An aspartate in one strand of the target, a bacterial ZmpA/ZmpB/ZmpC family metallo-endopeptidase-related protein, offered a charged foothold in a site rich in glycine, alanine and valine. A 66-residue minibinder was edited against this site. All structures and binding effects described here were inferred by computation, and none was observed experimentally.

Target sequence: TLDGLNDSYAFSISNLKAPLFFNLGGKVQNLDIKNASLNTSSKNPLATIAINANGATITNVAVEASIKGPQNVSGLVHSATNSTIKDVSFKGSIEVTGTDASLTGGILGNGTMASVGNAKVDATITLPGTENQVAGGIVGRTMLVYDVPG

Starting binder sequence: MEKEVVFKDGSRLKFRVKRESPNTVKVSAELSGSGKSVSLFVEIVSENKLKVIIFDEDEVYEFEEN

Predicted structure:
């Protein structure tokens, strides 16, 4: 468990250059991530708090970050299973540089038995093309088959 | 585009989506309530068309801007 609480404001981590956790199975709470900058040319996923959350709880976490990669880039978490993400925010930028299929969300890229509540996103999202481009503003993929005419 | 969607369980999604350049969108979204996953997709359809699709399990809302 990582808990950043104090009486006046959340505990801060500044200038993060890599995901805080690759695998998270516990709690992260009461934490501010400021001025994070995650950038890769590899196809490895990127997210500020966790690449894989499994049985995890992420609560009262605010993230300010610039995140750039060819695929599977998300604000806080790439993949969450049996996890709760609540009272969270992402502010900054997300840039997808590759054209392969991708799970990108402002908060969460992909969820299985995962919940996202009380979430705020304020992001500039840059996509690799100008036509038929899709990105998740909050969650990238948690839905069944989706057919959008257009 | 600026909209608010109220879901059957009482949760709310307020959002503002604006195309900043041909391949860039600005998304401001606030989901209040609900522990369920709510997806907001922004689709750059073409040079002149932007869609926002909101999915909450059984409910789908689509908004289009030309």
């Amino acid at each position: 468990t990582l808990d950043g609480l104090n009486d006046s404001y959340a505990f801060s981590i500044s200038n993060l250059k890599a995901p805080l956790f690759f695998n998270l199975g516990g709690k992260v709470q009461n934490l501010d991530i400021k001025n994070a900058s995650l950038n890769t040319s590899s196809k490895n996923p990127l997210a500020t708090i966790a690449i894989n959350a499994n049985g995890a709880t992420i609560t009262n976490v605010a993230v300010e970050a610039s995140i750039k990669g060819p695929q599977n880039v998300s604000g806080l978490v790439h993949s969450a299973t049996n996890s709760t993400i609540k009272d969270v925010s992402f502010k900054g930028s997300i840039e997808v540089t590759g054209t392969d299929a991708s799970l990108t969300g402002g908060i969460l890229g992909n969820g299985t038995m995962a919940s996202v509540g009380n979430a705020k996103v304020d992001a500039t999202i840059t996509l690799p093309g100008t036509e038929n481009q899709v990105a998740g503003g909050i969650v990238g993929r948690t839905m069944l088959v989706y057919d959008v005419p257009g | 585009m600026e909209k608010e969607v109220v879901f059957k369980d009482g949760s709310r999604l307020k959002f503002r989506v604006k195309r900043e350049s041909p391949n860039t969108v600005k998304v401001s979204a606030e989901l209040s309530g609900s522990g369920k996953s709510v997806s907001l997709f922004v689709e750059i359809v073409s040079e002149n068309k932007l869609k926002v699709i909101i999915f909450d399990e059984d409910e789908v809302y689509e908004f289009e801007e030309n």

Residues numbered up to 66 below belong to the binder, and those above 100 to the target. In the starting model, binder strand 3 paired through its backbone with the target from Asn118 to Ile125, and its Lys26 formed a salt bridge with the aspartate, Asp122. Binder strand 4 ran along the target from Asn132 to Gly137. At each step a script edited the baseline, meaning the best design so far, and edits were carried forward only if they improved on it.

Step 1 changed glutamate 47 to arginine, and predicted affinity stayed about level. Both residues only grazed target Thr130 from a binder loop, so the reversed charge probably had little to act on.

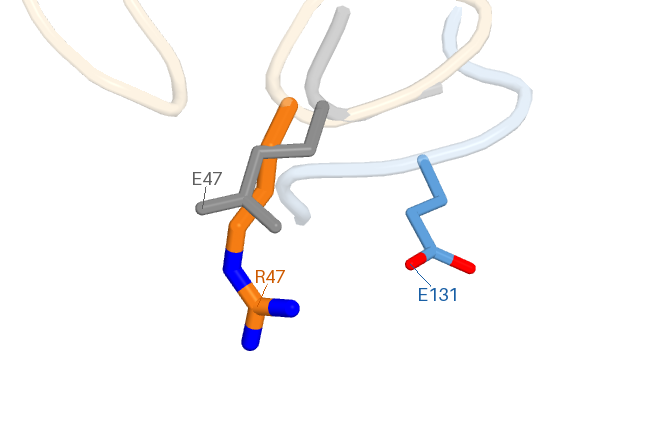
Glutamate 47 to arginine is shown near target Glu131, with the old side chain in gray, the new in orange and the target in blue. These views use one predicted model apiece and draw its polar contacts as dashes; the text counts only contacts that most of the models share.

In step 2, leucine 40 to methionine raised predicted affinity and became part of the baseline. In strand 4, leucine had made a backbone hydrogen bond with target Gly137. Methionine kept it, added another with Val139 and packed against Gly137. Glycine leaves its main chain exposed, and a flexible, unbranched side chain may have settled against it more easily, allowing the backbone pairing to extend.

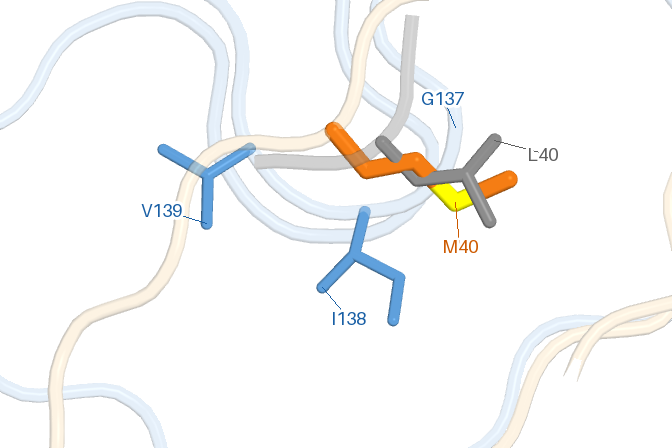
Leucine 40 to methionine is shown with target Gly137, Ile138 and Val139.

Step 3 combined valine 38 to phenylalanine with isoleucine 44 to leucine, and the pair was expected neither to help nor to hurt. Val38 had lightly touched target Val139, whereas the larger ring rested on Ile138. At the other end of strand 4, Leu44 exchanged packing on Thr130 for Gln133 and stayed against Leu127. The added hydrophobic contact brought no evident net benefit.

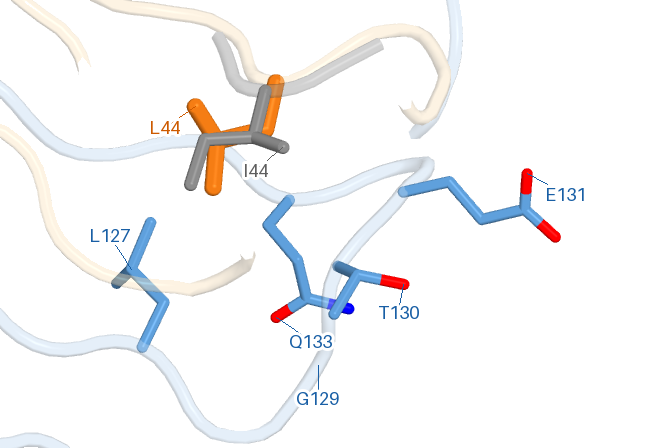
Isoleucine 44 to leucine is shown among target Leu127, Thr130 and Gln133.

Glycine 35 to valine, in step 4, left predicted affinity about where it was. The loop glycine had skimmed target Ser115, Val116 and Gly117. Valine formed a backbone hydrogen bond with Val116, and binder Glu30 gained packing on Lys120. The loop apparently tolerated a less flexible residue without profiting from it.

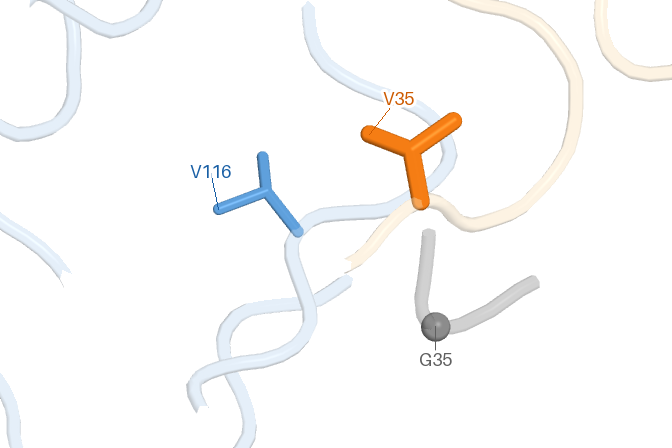
Glycine 35 to valine is shown beside target Val116, with the old binder overlaid on the new pose.

Step 5 tested isoleucine 44 to leucine alone, which was comparable to the baseline by the score. Packing again moved from target Thr130 to Gln133, while the contact with Leu127 and the backbone bonds with Asn132 and Gln133 persisted. The two isomers seemed to serve equally well here, and isoleucine stayed.

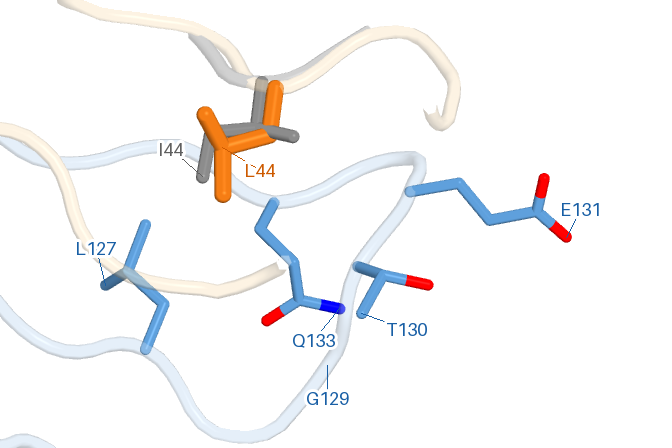
Isoleucine 44 to leucine is shown with target Leu127, Gly129, Thr130, Glu131 and Gln133.

Serine 32 to isoleucine and phenylalanine 55 to lysine came together in step 6, with no appreciable change in predicted affinity. Position 32 in strand 3 only brushed target Asn118 in either form, and position 55 in strand 5 had no persistent target contact before or after. These large chemical changes presumably fell too far toward the margins to matter.

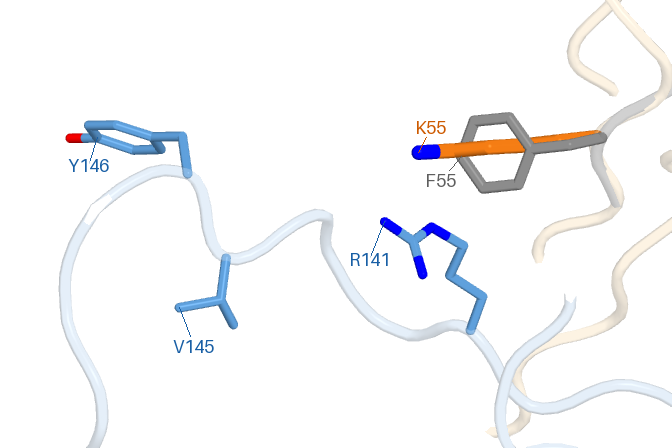
Phenylalanine 55 to lysine is shown with target Arg141, Val145 and Tyr146.

In step 7, glutamate 43 to lysine was expected to make little difference. Lysine retained glutamate's packing on target Val134 and also reached Asn132, while binder Ser37 gained contact with Leu144. Both residues have a nonpolar stem beneath the charged tip, which may explain why either could lie against valine.

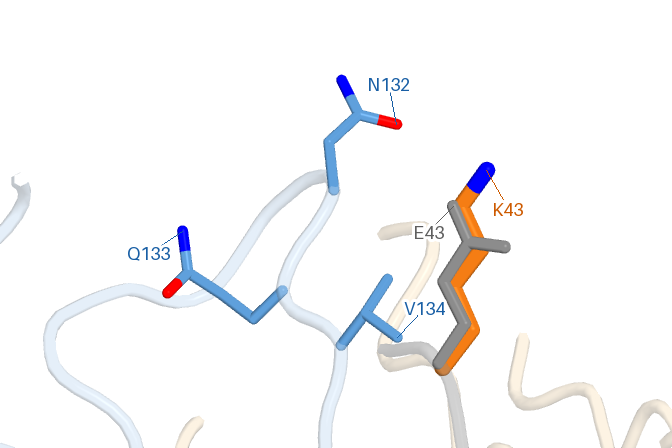
Glutamate 43 to lysine is shown alongside target Asn132, Gln133 and Val134.

Step 8 paired lysine 26 to arginine with phenylalanine 41 to alanine, and predicted affinity held steady. Arginine preserved the salt bridge with target Asp122. Alanine gave up the ring's packing on Val134 and Gly140, leaving only faint contact from Val134 to Gly136, and binder Glu30 picked up Lys120. The ring therefore appeared dispensable, unless the other changes compensated for its loss.

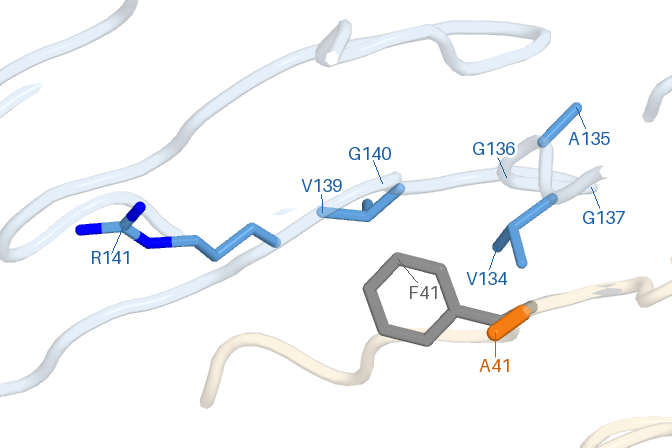
Phenylalanine 41 to alanine is shown with target residues including Val134, Gly136 and Gly140.

With lysine 36 to arginine and valine 38 to phenylalanine, step 9 roughly matched the baseline by the score. Loop residue 36 kept its backbone hydrogen bond with target Val116, an interaction that needs no particular side chain. Phe38 again lay against Ile138 where valine had only grazed Val139, and again no advantage followed.

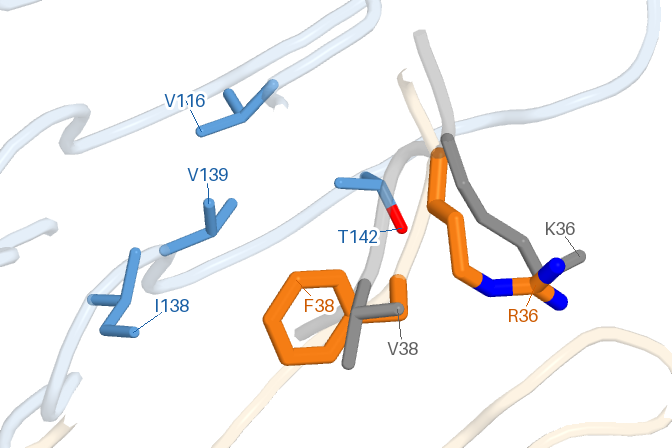
Lysine 36 to arginine and valine 38 to phenylalanine are shown with target Val116, Ile138, Val139 and Thr142.

Step 10 introduced lysine 26 to methionine and methionine 40 to leucine, and predicted affinity fell. Uncharged Met26 lost the salt bridge with target Asp122 and most of the contact with Ala123. Leu40 lost the backbone bond with Val139 and the packing on Gly137. A new hydrogen bond from binder Ser37 to Arg141 and packing of Phe41 on Gly136 did not make up the difference. The result agreed with step 2, although either edit could have contributed.

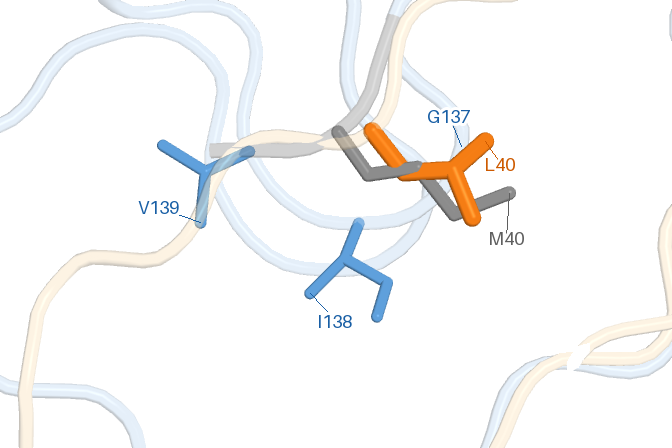
Methionine 40 to leucine is shown beside target Gly137, Ile138 and Val139.

Valine 27 to alanine and isoleucine 44 to valine, in step 11, were together expected to hurt. Both smaller residues kept their own contacts, Ala27 with target Ala123 and Val44 with Leu127, Thr130, Asn132 and Gln133. Elsewhere, binder Thr24 lost its hydrogen bond to Thr126, Phe41 left Gly140, and a backbone bond of Met40 shifted from Val139 to Ile138. Glu30 and Ser39 gained contacts with Lys120 and Arg141, respectively. Trimming hydrophobic side chains in both strands may have altered how the binder sat on the target.

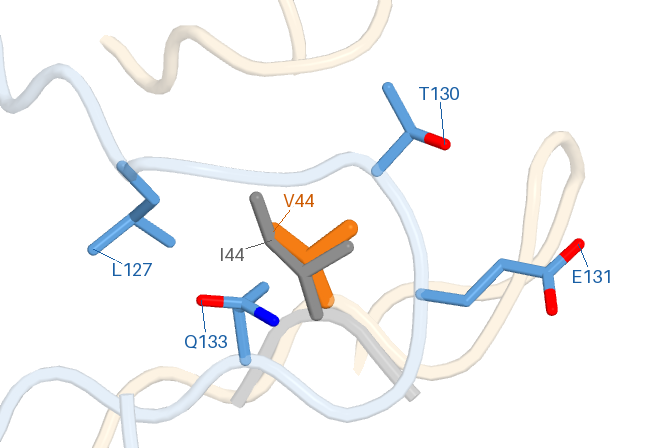
Isoleucine 44 to valine is shown with target Leu127, Thr130, Glu131 and Gln133.

In step 12, serine 37 to glycine with phenylalanine 41 to valine gave about the same predicted affinity as the baseline. Without the serine hydroxyl, position 37 lost its hydrogen bond to the backbone of target Ala114. Val41 still packed against Val134 but no longer reached Gly140. Neither lost contact seemed essential.

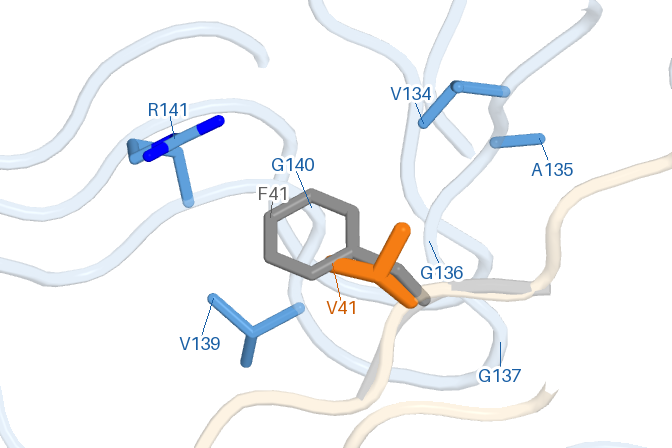
Phenylalanine 41 to valine is shown near target Val134, Gly140 and their neighbors.

Step 13 changed valine 45 to proline and was neutral by the score. The backbone hydrogen bond with target Asn132 survived, plausibly because proline can still accept such a bond through its carbonyl although it cannot donate one. Binder Thr24 lost its bond to Thr126, while Glu30 gained packing on Lys120 and Ile44 on Gln133.

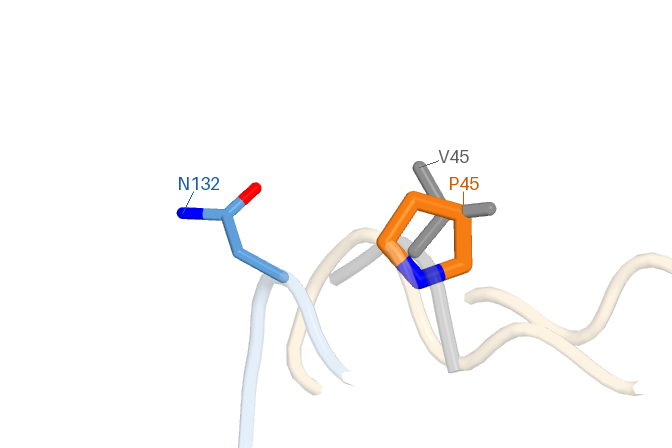
Valine 45 to proline is shown next to target Asn132.

Step 14 joined phenylalanine 41 to valine with valine 42 to isoleucine. The design was superior by the score, and both edits entered the baseline. Val41 held on to target Val134 and released Gly140, while Ile42 kept the backbone bond with Ala135 and newly packed against Gly137. Since Val41 had been part of a neutral pair in step 12, the longer reach of isoleucine toward the glycine was the likelier cause, but that edit was never tested alone.

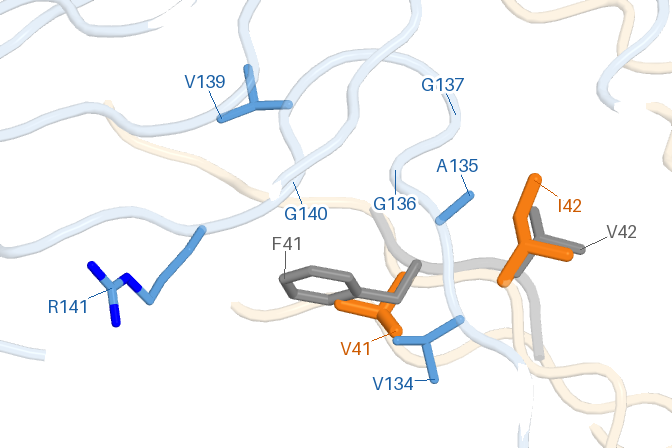
Phenylalanine 41 to valine and valine 42 to isoleucine are shown with target residues including Val134, Ala135, Gly137 and Gly140.

Arginine 19 to histidine and isoleucine 44 to methionine followed in step 15, and predicted affinity dropped. In strand 2, His19 lost the slight contact that arginine had made with target Thr130. Met44 kept the backbone bonds and lay against Thr130 and Gln133, but left Leu127. Binder Pro22 also came off Thr130, although Glu20 and Thr24 gained contacts with Thr124 and Glu47 bonded to the Thr130 backbone. Isoleucine, leucine and valine had all covered Leu127, so losing that contact was a plausible cost, though the two edits were not separated.

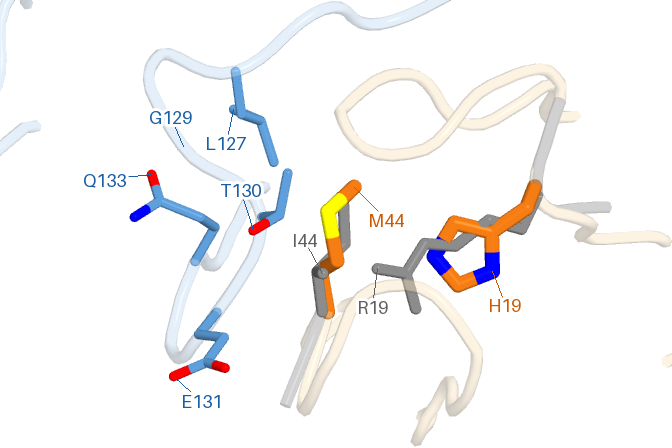
Isoleucine 44 to methionine and arginine 19 to histidine are shown around target Leu127, Thr130 and Gln133.

Step 16, lysine 26 to valine with serine 37 to methionine, was expected to have no net effect. Val26 gave up the salt bridge with target Asp122, which gained a hydrogen bond from binder Ser28. Met37 replaced serine's hydrogen bond with packing across Leu108, Gly111, Ala114, Val139 and Thr142. Binder Phe55 also reached Val148, while Ser39 left Val139. Gains and losses may have cancelled, and the salt bridge appeared replaceable in this setting.

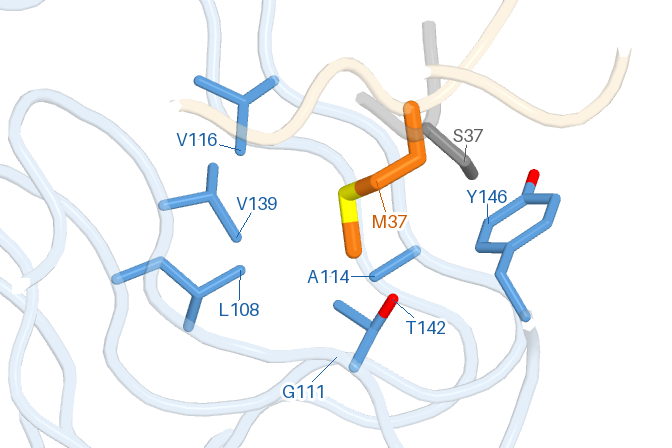
Serine 37 to methionine is shown among target residues including Leu108, Gly111, Ala114, Val139 and Thr142.

In step 17, serine 32 to isoleucine and methionine 40 to leucine produced a design inferior by the score. Position 32 remained marginal to target Asn118. Leu40 packed on Gly137 this time but again lacked the backbone bond with Val139. Binder Leu31 and Lys36 also lost contacts with Val116, as did Ser39 with Val139. Because Ile32 had been tolerated in step 6, the shortened backbone pairing at position 40 was the more probable explanation.

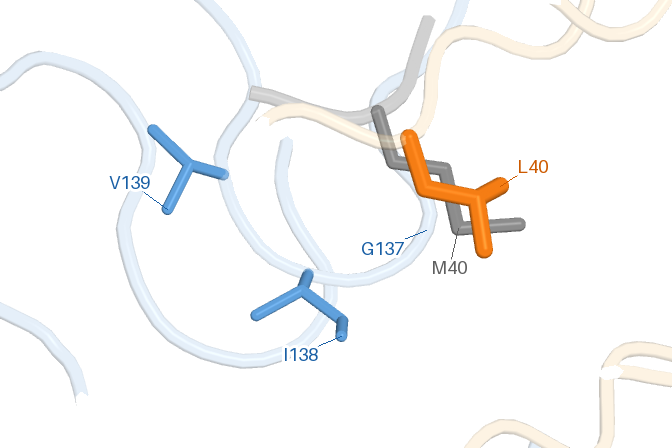
Methionine 40 to leucine is shown against target Gly137, Ile138 and Val139.

Alanine 29 to methionine, the sole edit of step 18, lowered predicted affinity. In strand 3, methionine kept alanine's backbone bond with target Val121 and packing on Ile138, and added packing on Lys120 and Val121. Binder Glu30, Leu31 and Gly33 gained contacts too. However, Leu31 and Lys36 lost their hold on Val116, and Ser37 lost its bond to Ala114. The larger side chain may have crowded a space suited to alanine and displaced the nearby loop.

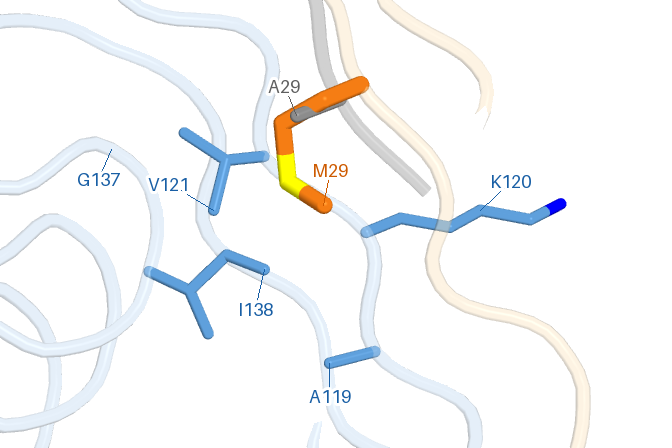
Alanine 29 to methionine is shown with target Ala119, Lys120, Val121, Gly137 and Ile138.

Step 19 combined serine 39 to alanine with isoleucine 44 to leucine. Predicted affinity rose, and both edits were kept. Ala39 stayed against target Arg141 but gave up Val139, Leu44 again traded Thr130 for Gln133 while covering Leu127, and binder Gly33 gained a backbone bond with Asn118. Leu44 alone had been neutral on an earlier baseline, which suggested a role for Ala39 or for the combination. The contacts did not clearly explain the gain.

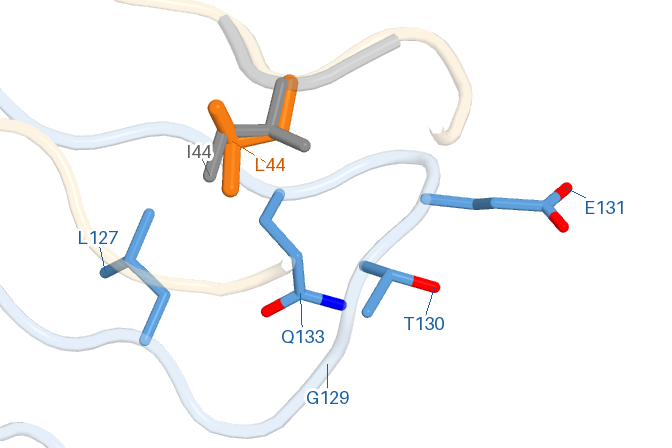
Isoleucine 44 to leucine is shown in the vicinity of target Leu127, Thr130 and Gln133.

The design from step 19 was the best overall and was far superior to the start by the score. It carried leucine 40 to methionine, phenylalanine 41 to valine, valine 42 to isoleucine, serine 39 to alanine and isoleucine 44 to leucine, all in strand 4, and its interface was predicted with confidence.

Final binder sequence: MEKEVVFKDGSRLKFRVKRESPNTVKVSAELSGSGKSVAMVIELVSENKLKVIIFDEDEVYEFEEN

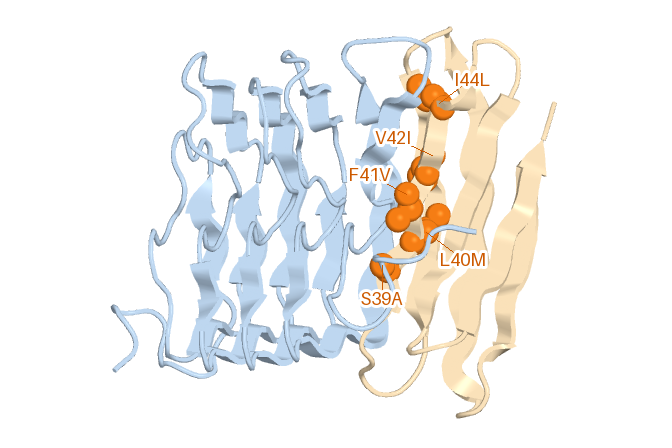
The whole final complex is shown with the target in pale blue, the binder in pale orange and the side chains that differ from the start as orange spheres.

The predictions favored a binder that paired its backbone with two stretches of the target, through positions 25, 27, 29 and 31 along Asn118 to Ile125 and positions 40, 42, 44 and 45 along Asn132 to Val139. The clearest preference was for methionine over leucine at 40, lying against target Gly137 and extending the pairing to Val139. Isoleucine at 42, also against Gly137, was favored together with valine at 41, where no aromatic ring was needed. Alanine at 39 was favored together with leucine at 44, a position that suited a branched aliphatic residue covering target Leu127. Lysine or arginine at 26 complemented target Asp122, although one design did comparably without that bridge.

The models disfavored methionine in place of the small Ala29, shrinking positions 27 and 44 together, and methionine at 44 combined with histidine at 19. Charge reversals at 43 and 47 and added bulk from 35 to 38 brought no predicted gain in the combinations tried. Overall, the predictions favored nonpolar side chains sized to preserve the backbone pairing over simply adding more contact.